# A nanobody against a Lachnospiraceae tetratricopeptide repeat protein

The starting design is a 120-residue nanobody modelled against a mostly helical tetratricopeptide repeat-containing protein from Lachnospiraceae.

Target: MNIDIPEMLIRAQELQKGGDYTYSRKLYKEFFECNDTHPLRFKALFEVADNYYHAKNYKSAKHGYEDFLEYCSVQEDVTEQESGWIDAYTKLANSRLKMIEQIVDKGKK

Starting nanobody: QVQLQESGGGLVQAGGSLRLSCAASGSTSGIRAWGWYRQAPGKQRELVAAIDWIRRIKYANSVKGRFTISRDNAANTVYLQMNSLKPEDTAVYYCNVVHREGGGPAEDYWGQGTQVTVSS

Numbering runs sequentially along each chain, and all mutations are in the nanobody. Every structure and effect on binding here comes from computation, not experiment.

In CDR2, Trp53 rests against target Phe32, Leu45 and Asp67, and Ile54 against Tyr71, while Arg55 and Arg56 form salt bridges with target Asp36 and Glu70. In CDR1, Arg32 pairs with target Asp67. Backbone hydrogen bonds link nanobody Ser29 to target Lys29, and CDR3's Gly103 to target Ser60. Each trial is compared with the best design so far, the reference.

## The binding loops

Trial 1 makes Ser29→Tyr + Ile54→Trp + Arg100→Lys. Ser29 and Ile54 touch target Lys29 and Tyr71; Arg100, in CDR3, has no steady partner. Predicted binding is reduced. The variant cannot be placed reliably, so crowding by the larger rings is only a guess.

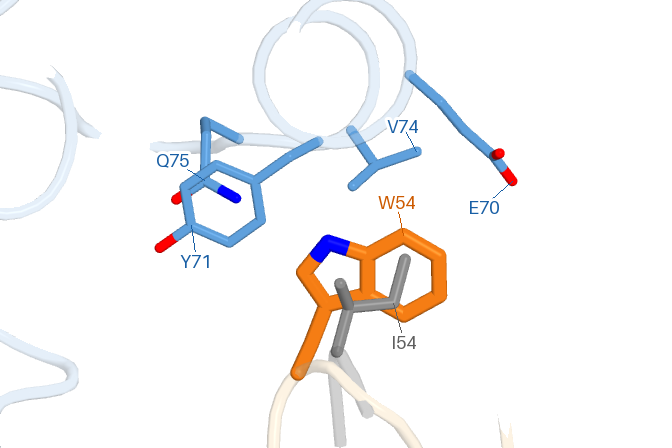
Ile54→Trp near target Glu70, Tyr71 and Val74, with the old side chain gray, the new one orange and target residues blue. Only one of the repeated predictions is pictured each time, with dashes for its possible hydrogen bonds; the text counts only contacts that most of the models share.

Trial 2, Ser29→Ala + Arg56→Ser + Gly102→Leu, alters the partners of target Lys29 and Glu70 and a glycine grazing target Tyr52 and Ser60. It underperforms in silico. Its position is too uncertain to reveal why.

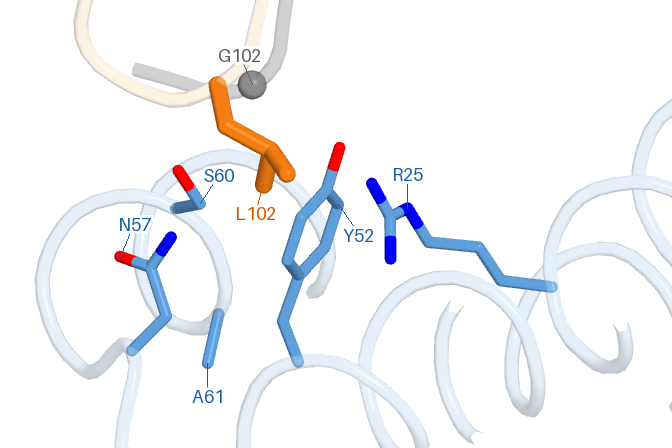
Gly102→Leu, laid onto the reference pose, near target Tyr52 and Ser60.

Trial 3 combines Ile54→Pro + Arg55→Lys + Arg100→Asp + Gly103→Arg, changing residues that meet target Tyr71, Asp36 and Ser60. Predicted affinity falls. No dependable pose emerges; adding proline or removing glycine may distort the loops.

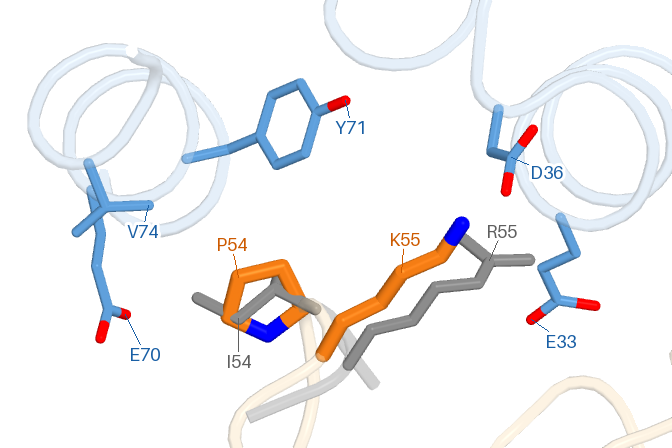
Ile54→Pro + Arg55→Lys, laid onto the reference pose, near target Asp36 and Tyr71.

## CDR3 and the patch around target Tyr52

Trial 4 tests Gly102→Asp alone, where glycine only brushes target Tyr52 and Ser60. Predicted binding is essentially unchanged, and the mutation is not kept. The aspartate pairs with target Arg25 and hydrogen-bonds to Tyr52 and Ser60, while framework Asn73 loses a bond to the target Glu33 backbone. That loss, or the cost of stripping water from a charge, may cancel the gain.

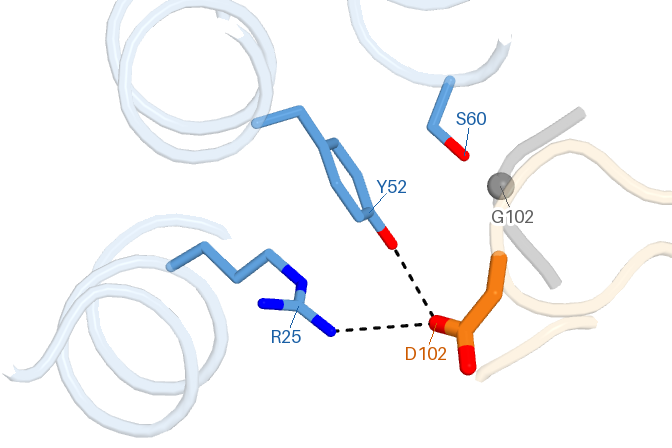
Gly102→Asp with target Arg25, Tyr52 and Ser60.

Trial 5 makes Ser29→Asp + Asp52→Ser + Gly102→Asp. Ser29 bonds to target Lys29, nanobody Asp52 has no steady partner, and Gly102 skims target Tyr52. The modelled interface improves, making this the reference.

The nanobody shifts. Asp29 lies near target Lys26 and Lys29, and Asp102 leans on and hydrogen-bonds to target Tyr52. Trp53 gains contact with target Lys29 and a hydrogen bond to Asp67, and Ile54 reaches target Phe32, although nanobody Arg32 and Arg55 lose their salt bridges. Since Gly102→Asp alone was neutral, at least one other mutation probably contributes, perhaps by seating CDR2 more snugly.

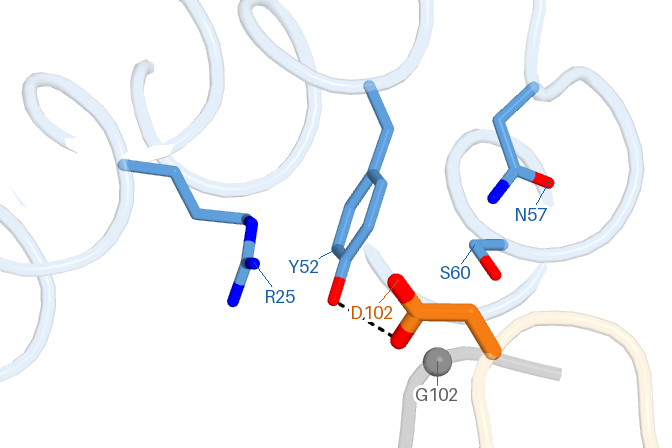
Gly102→Asp with target Arg25, Tyr52, Asn57 and Ser60.

Trial 6 tries Asp29→Asn + Arg55→Ile + Arg100→Val + Asp102→Glu. In the reference, these positions respectively meet target Lys29, the Phe32 to Asp36 stretch, His63 and Tyr52. Predicted affinity falls sharply. With no trustworthy placement, the loss cannot be traced to one mutation.

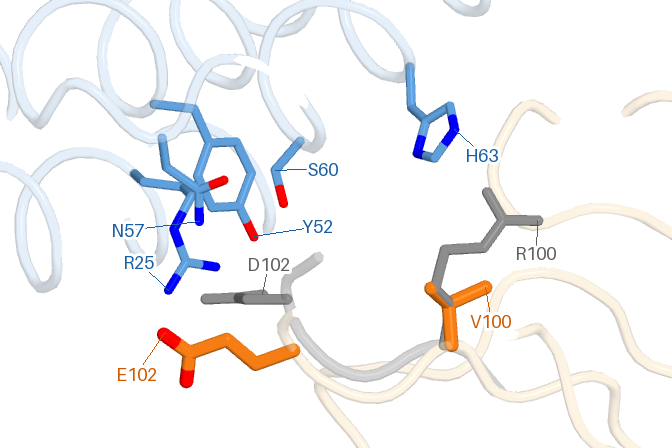
Asp102→Glu + Arg100→Val, laid onto the reference pose, near target Tyr52 and His63.

## CDR2 and its neighbors

Trial 7 is Arg56→Ile. The arginine lies along target Glu70 and Val74 and pairs with the glutamate. The variant is predicted to bind better and becomes the reference. Isoleucine keeps both packing contacts without the salt bridge, and Arg55 loses its bond to the target Glu33 backbone. A compact nonpolar side chain probably suits this helix surface better than a flexible, charged one.

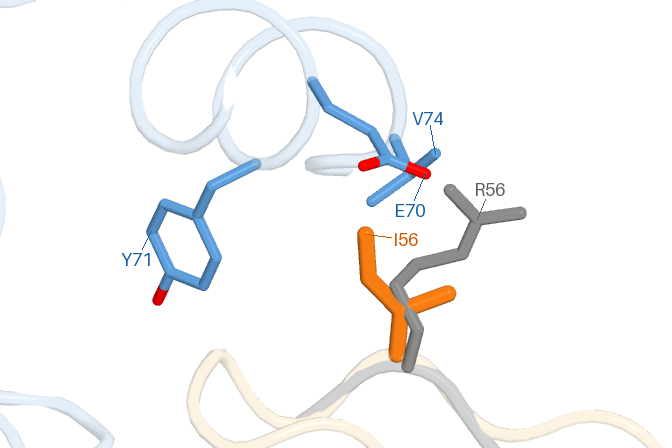
Arg56→Ile beside target Glu70, Tyr71 and Val74.

Trial 8 introduces Asp29→Gln + Arg32→Val + Ile54→Lys + Arg55→Leu. Asp29 now pairs with target Lys29, which also lies near the like-charged Arg32. Ile54 contacts target Phe32, Leu45, Asp67 and Tyr71, and Arg55 bonds to the Phe32 backbone. The modelled interface deteriorates badly. Lys54 pairs with target Asp67 and Glu70 but abandons the hydrophobic contacts, while Gln29 loses the salt bridge and Leu55 and Trp53 lose their hydrogen bonds. New charge pairs seem a poor exchange for these.

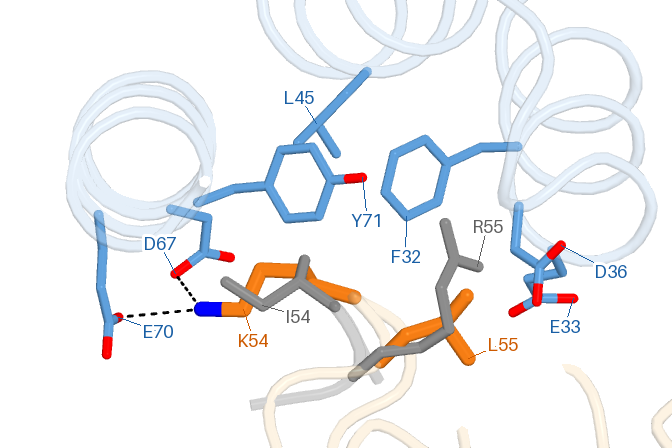
Ile54→Lys + Arg55→Leu among target Phe32, Asp36, Asp67 and Glu70.

Trial 9, Ile54→Arg + Arg55→Phe + Ile56→Phe + Gly103→Tyr, replaces CDR2 residues spanning target Phe32 to Val74, plus a glycine whose backbone bonds to target Lys59 and Ser60. It is predicted to bind far worse. The pose is uncertain, though so much added bulk may not fit.

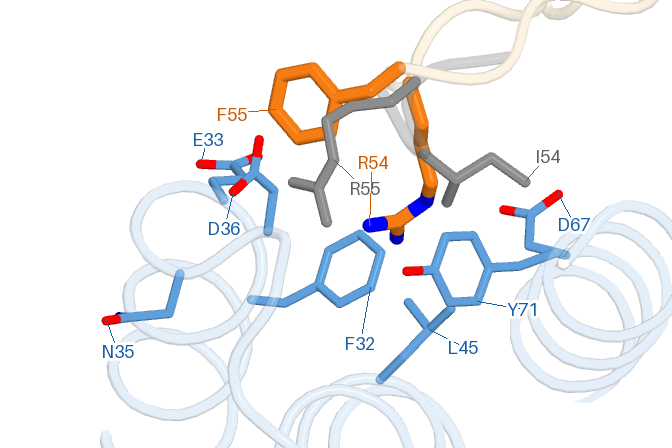
Arg55→Phe + Ile54→Arg near target Phe32, Asp36 and Tyr71.

## The edges and center of the interface

Trial 10 makes Arg32→Gln + Trp34→Met + Ala106→Asp. Arg32 sits near target Lys29; the others have no steady partners. Predicted binding holds about level, and the reference stays. None of the new residues makes a steady contact. Relief of charge repulsion may be offset by losing Trp53's bond to target Asp67 and framework Arg71's salt bridge to target Glu33.

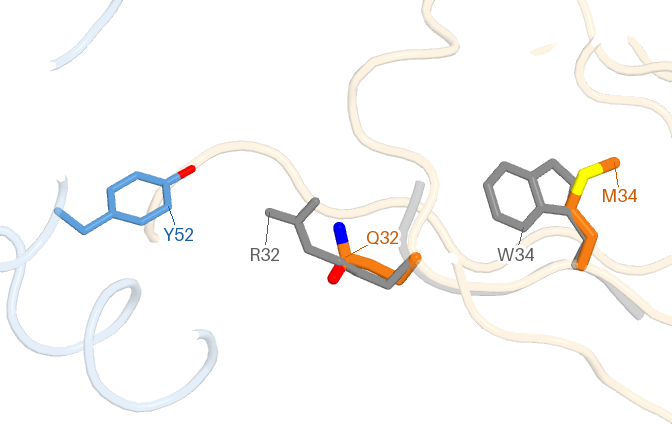
Arg32→Gln + Trp34→Met, with target Tyr52.

Trial 11 tests Asp29→Asn + Trp53→Pro + Arg55→Lys + Asp102→Glu. The aspartates pair with target Lys29 and Arg25, while Trp53 and Arg55 both lie against target Phe32. Predicted binding is greatly reduced. The model finds no convincing placement; losing the large, central tryptophan is a plausible cause.

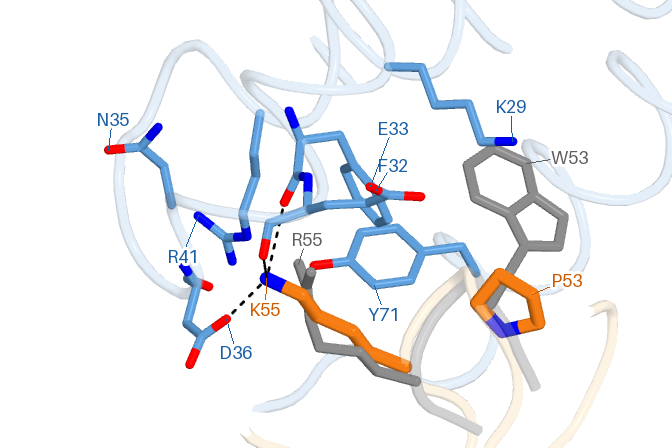
Arg55→Lys + Trp53→Pro near target Lys29, Phe32 and Asp36.

Trial 12 is Ile54→Val + Arg55→Lys + Gly103→Thr, at positions touching target Leu45 and Tyr71, Phe32 and Asp36, and Lys59 and Ser60, respectively. Predicted affinity drops. Val54 keeps the same partners and Lys55 gains a salt bridge to target Asp36, but Thr103 loses glycine's backbone bonds and framework Arg71 its salt bridge. These losses, or valine's smaller size, may be responsible.

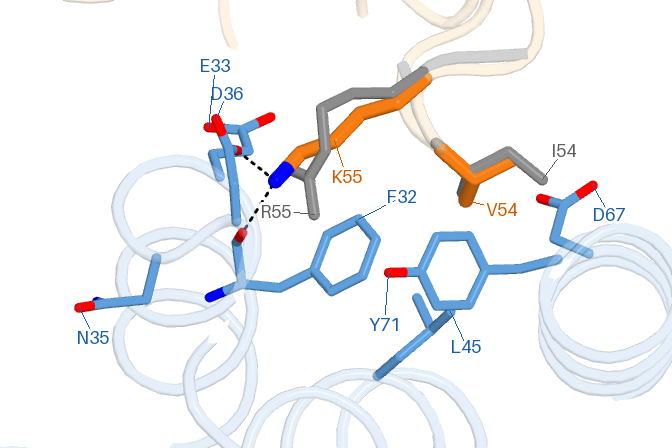
Arg55→Lys + Ile54→Val near target Phe32, Asp36, Leu45 and Tyr71.

Trial 13 applies Arg32→Tyr + Arg55→Ile + Ile56→Met + Arg100→Gln, at residues facing target Lys29, Asp36, Val74 and His63. It underperforms severely in silico. No reliable pose is available to explain this, though removing so much positive charge near an acidic surface could matter.

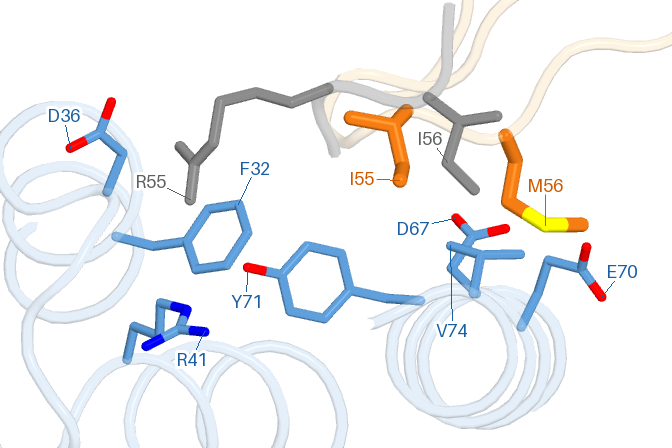
Arg55→Ile + Ile56→Met near target Asp36, Glu70 and Val74.

## The flanking contacts in CDR2 and CDR3

Trial 14 combines Ile56→Arg + Arg100→Leu + Asp102→Glu + Gly103→Leu. The reference residues meet target Val74, His63, Arg25 and Tyr52, and Lys59 and Ser60. The modelled interface deteriorates markedly. Arg56 regains target Glu70 and Leu100 still touches His63, but Glu102 merely grazes target Asn57 and Leu103 loses contact. A loosened CDR3 probably compounds the reversal of trial 7.

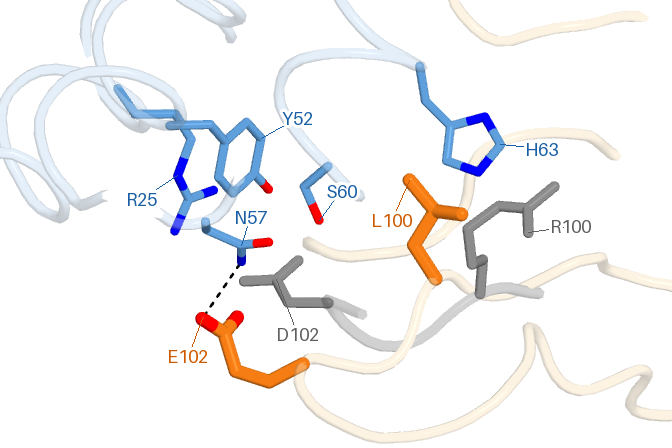
Asp102→Glu + Arg100→Leu near target Arg25, Tyr52, Asn57 and His63.

Trial 15 makes Trp34→Met + Arg55→Lys + Pro105→Asp + Ala106→Asp. Of these, only Arg55 has steady partners, target Phe32 and Asp36. Predicted affinity rises, and all four mutations enter the reference. Lys55 keeps the bond to the target Phe32 backbone and pairs with Asp36. Asp105 pairs with target Lys59, and Arg32 again with target Asp67, although framework Arg71 loses its salt bridge. Better charge matching is a likely reason, but no mutation is isolated, and Lys55 also appeared in weaker-ranked variants.

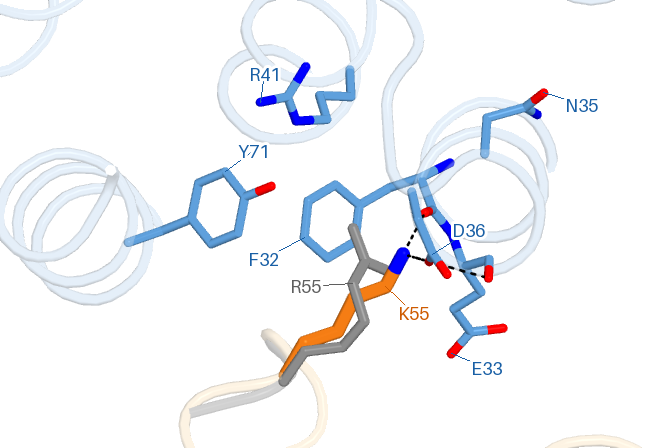
Arg55→Lys beside target Phe32, Glu33 and Asp36.

## Target Phe32 and its surroundings

Trial 16 tests Trp53→Phe. The tryptophan contacts target Lys29, Phe32, Leu45 and Val48 and hydrogen-bonds to Asp67. The variant is predicted to bind worse. Phenylalanine retains only target Lys29 and Leu45, and nanobody Asp29 loses its salt bridge. The site appears to reward both tryptophan's broad ring and its NH donor.

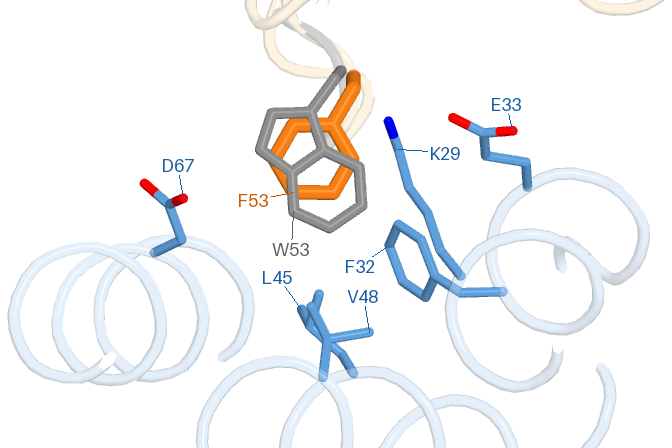
Trp53→Phe among target Lys29, Phe32, Leu45, Val48 and Asp67.

## What the target wants

The best design, from trial 15, carries Ser29→Asp + Trp34→Met + Asp52→Ser + Arg55→Lys + Arg56→Ile + Gly102→Asp + Pro105→Asp + Ala106→Asp. It is predicted to bind far better than the start, with moderate confidence in the modelled interface.

Final nanobody: QVQLQESGGGLVQAGGSLRLSCAASGSTDGIRAMGWYRQAPGKQRELVAAISWIKIIKYANSVKGRFTISRDNAANTVYLQMNSLKPEDTAVYYCNVVHREDGGDDEDYWGQGTQVTVSS

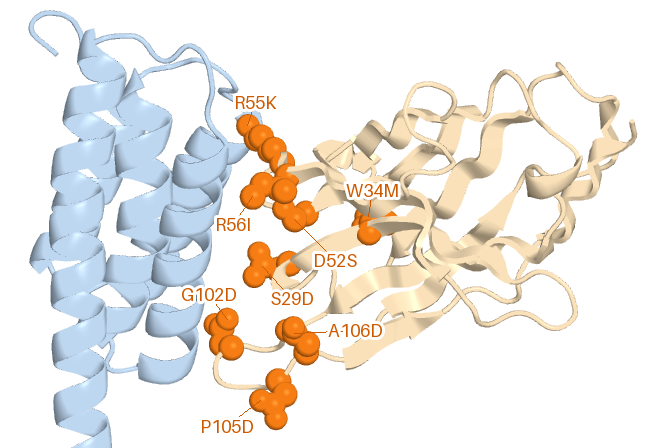
The final complex, with the target pale blue, the nanobody pale orange and changed side chains as orange spheres.

The predictions favor a hydrophobic CDR2 center: Trp53 against target Phe32, Leu45 and Val48 while bonding to Asp67, Ile54 against target Phe32 and Tyr71, and Ile56 against target Val74. Single mutations support positions 53 and 56; the remaining preferences rest on combinations.

Around that center, the models favor matched charges. Nanobody Asp29, Asp102 and Asp105 face target Lys29, Arg25 and Lys59, while nanobody Arg32 and Lys55 face target Asp67 and Asp36. Gly103 appears to let CDR3 lie close to target Ser60.

The predictions argue against shrinking Trp53, placing charge or bulk at 54, making 55 hydrophobic, lengthening Asp102 or replacing Gly103. They also disfavor trading close nonpolar packing for an extra salt bridge.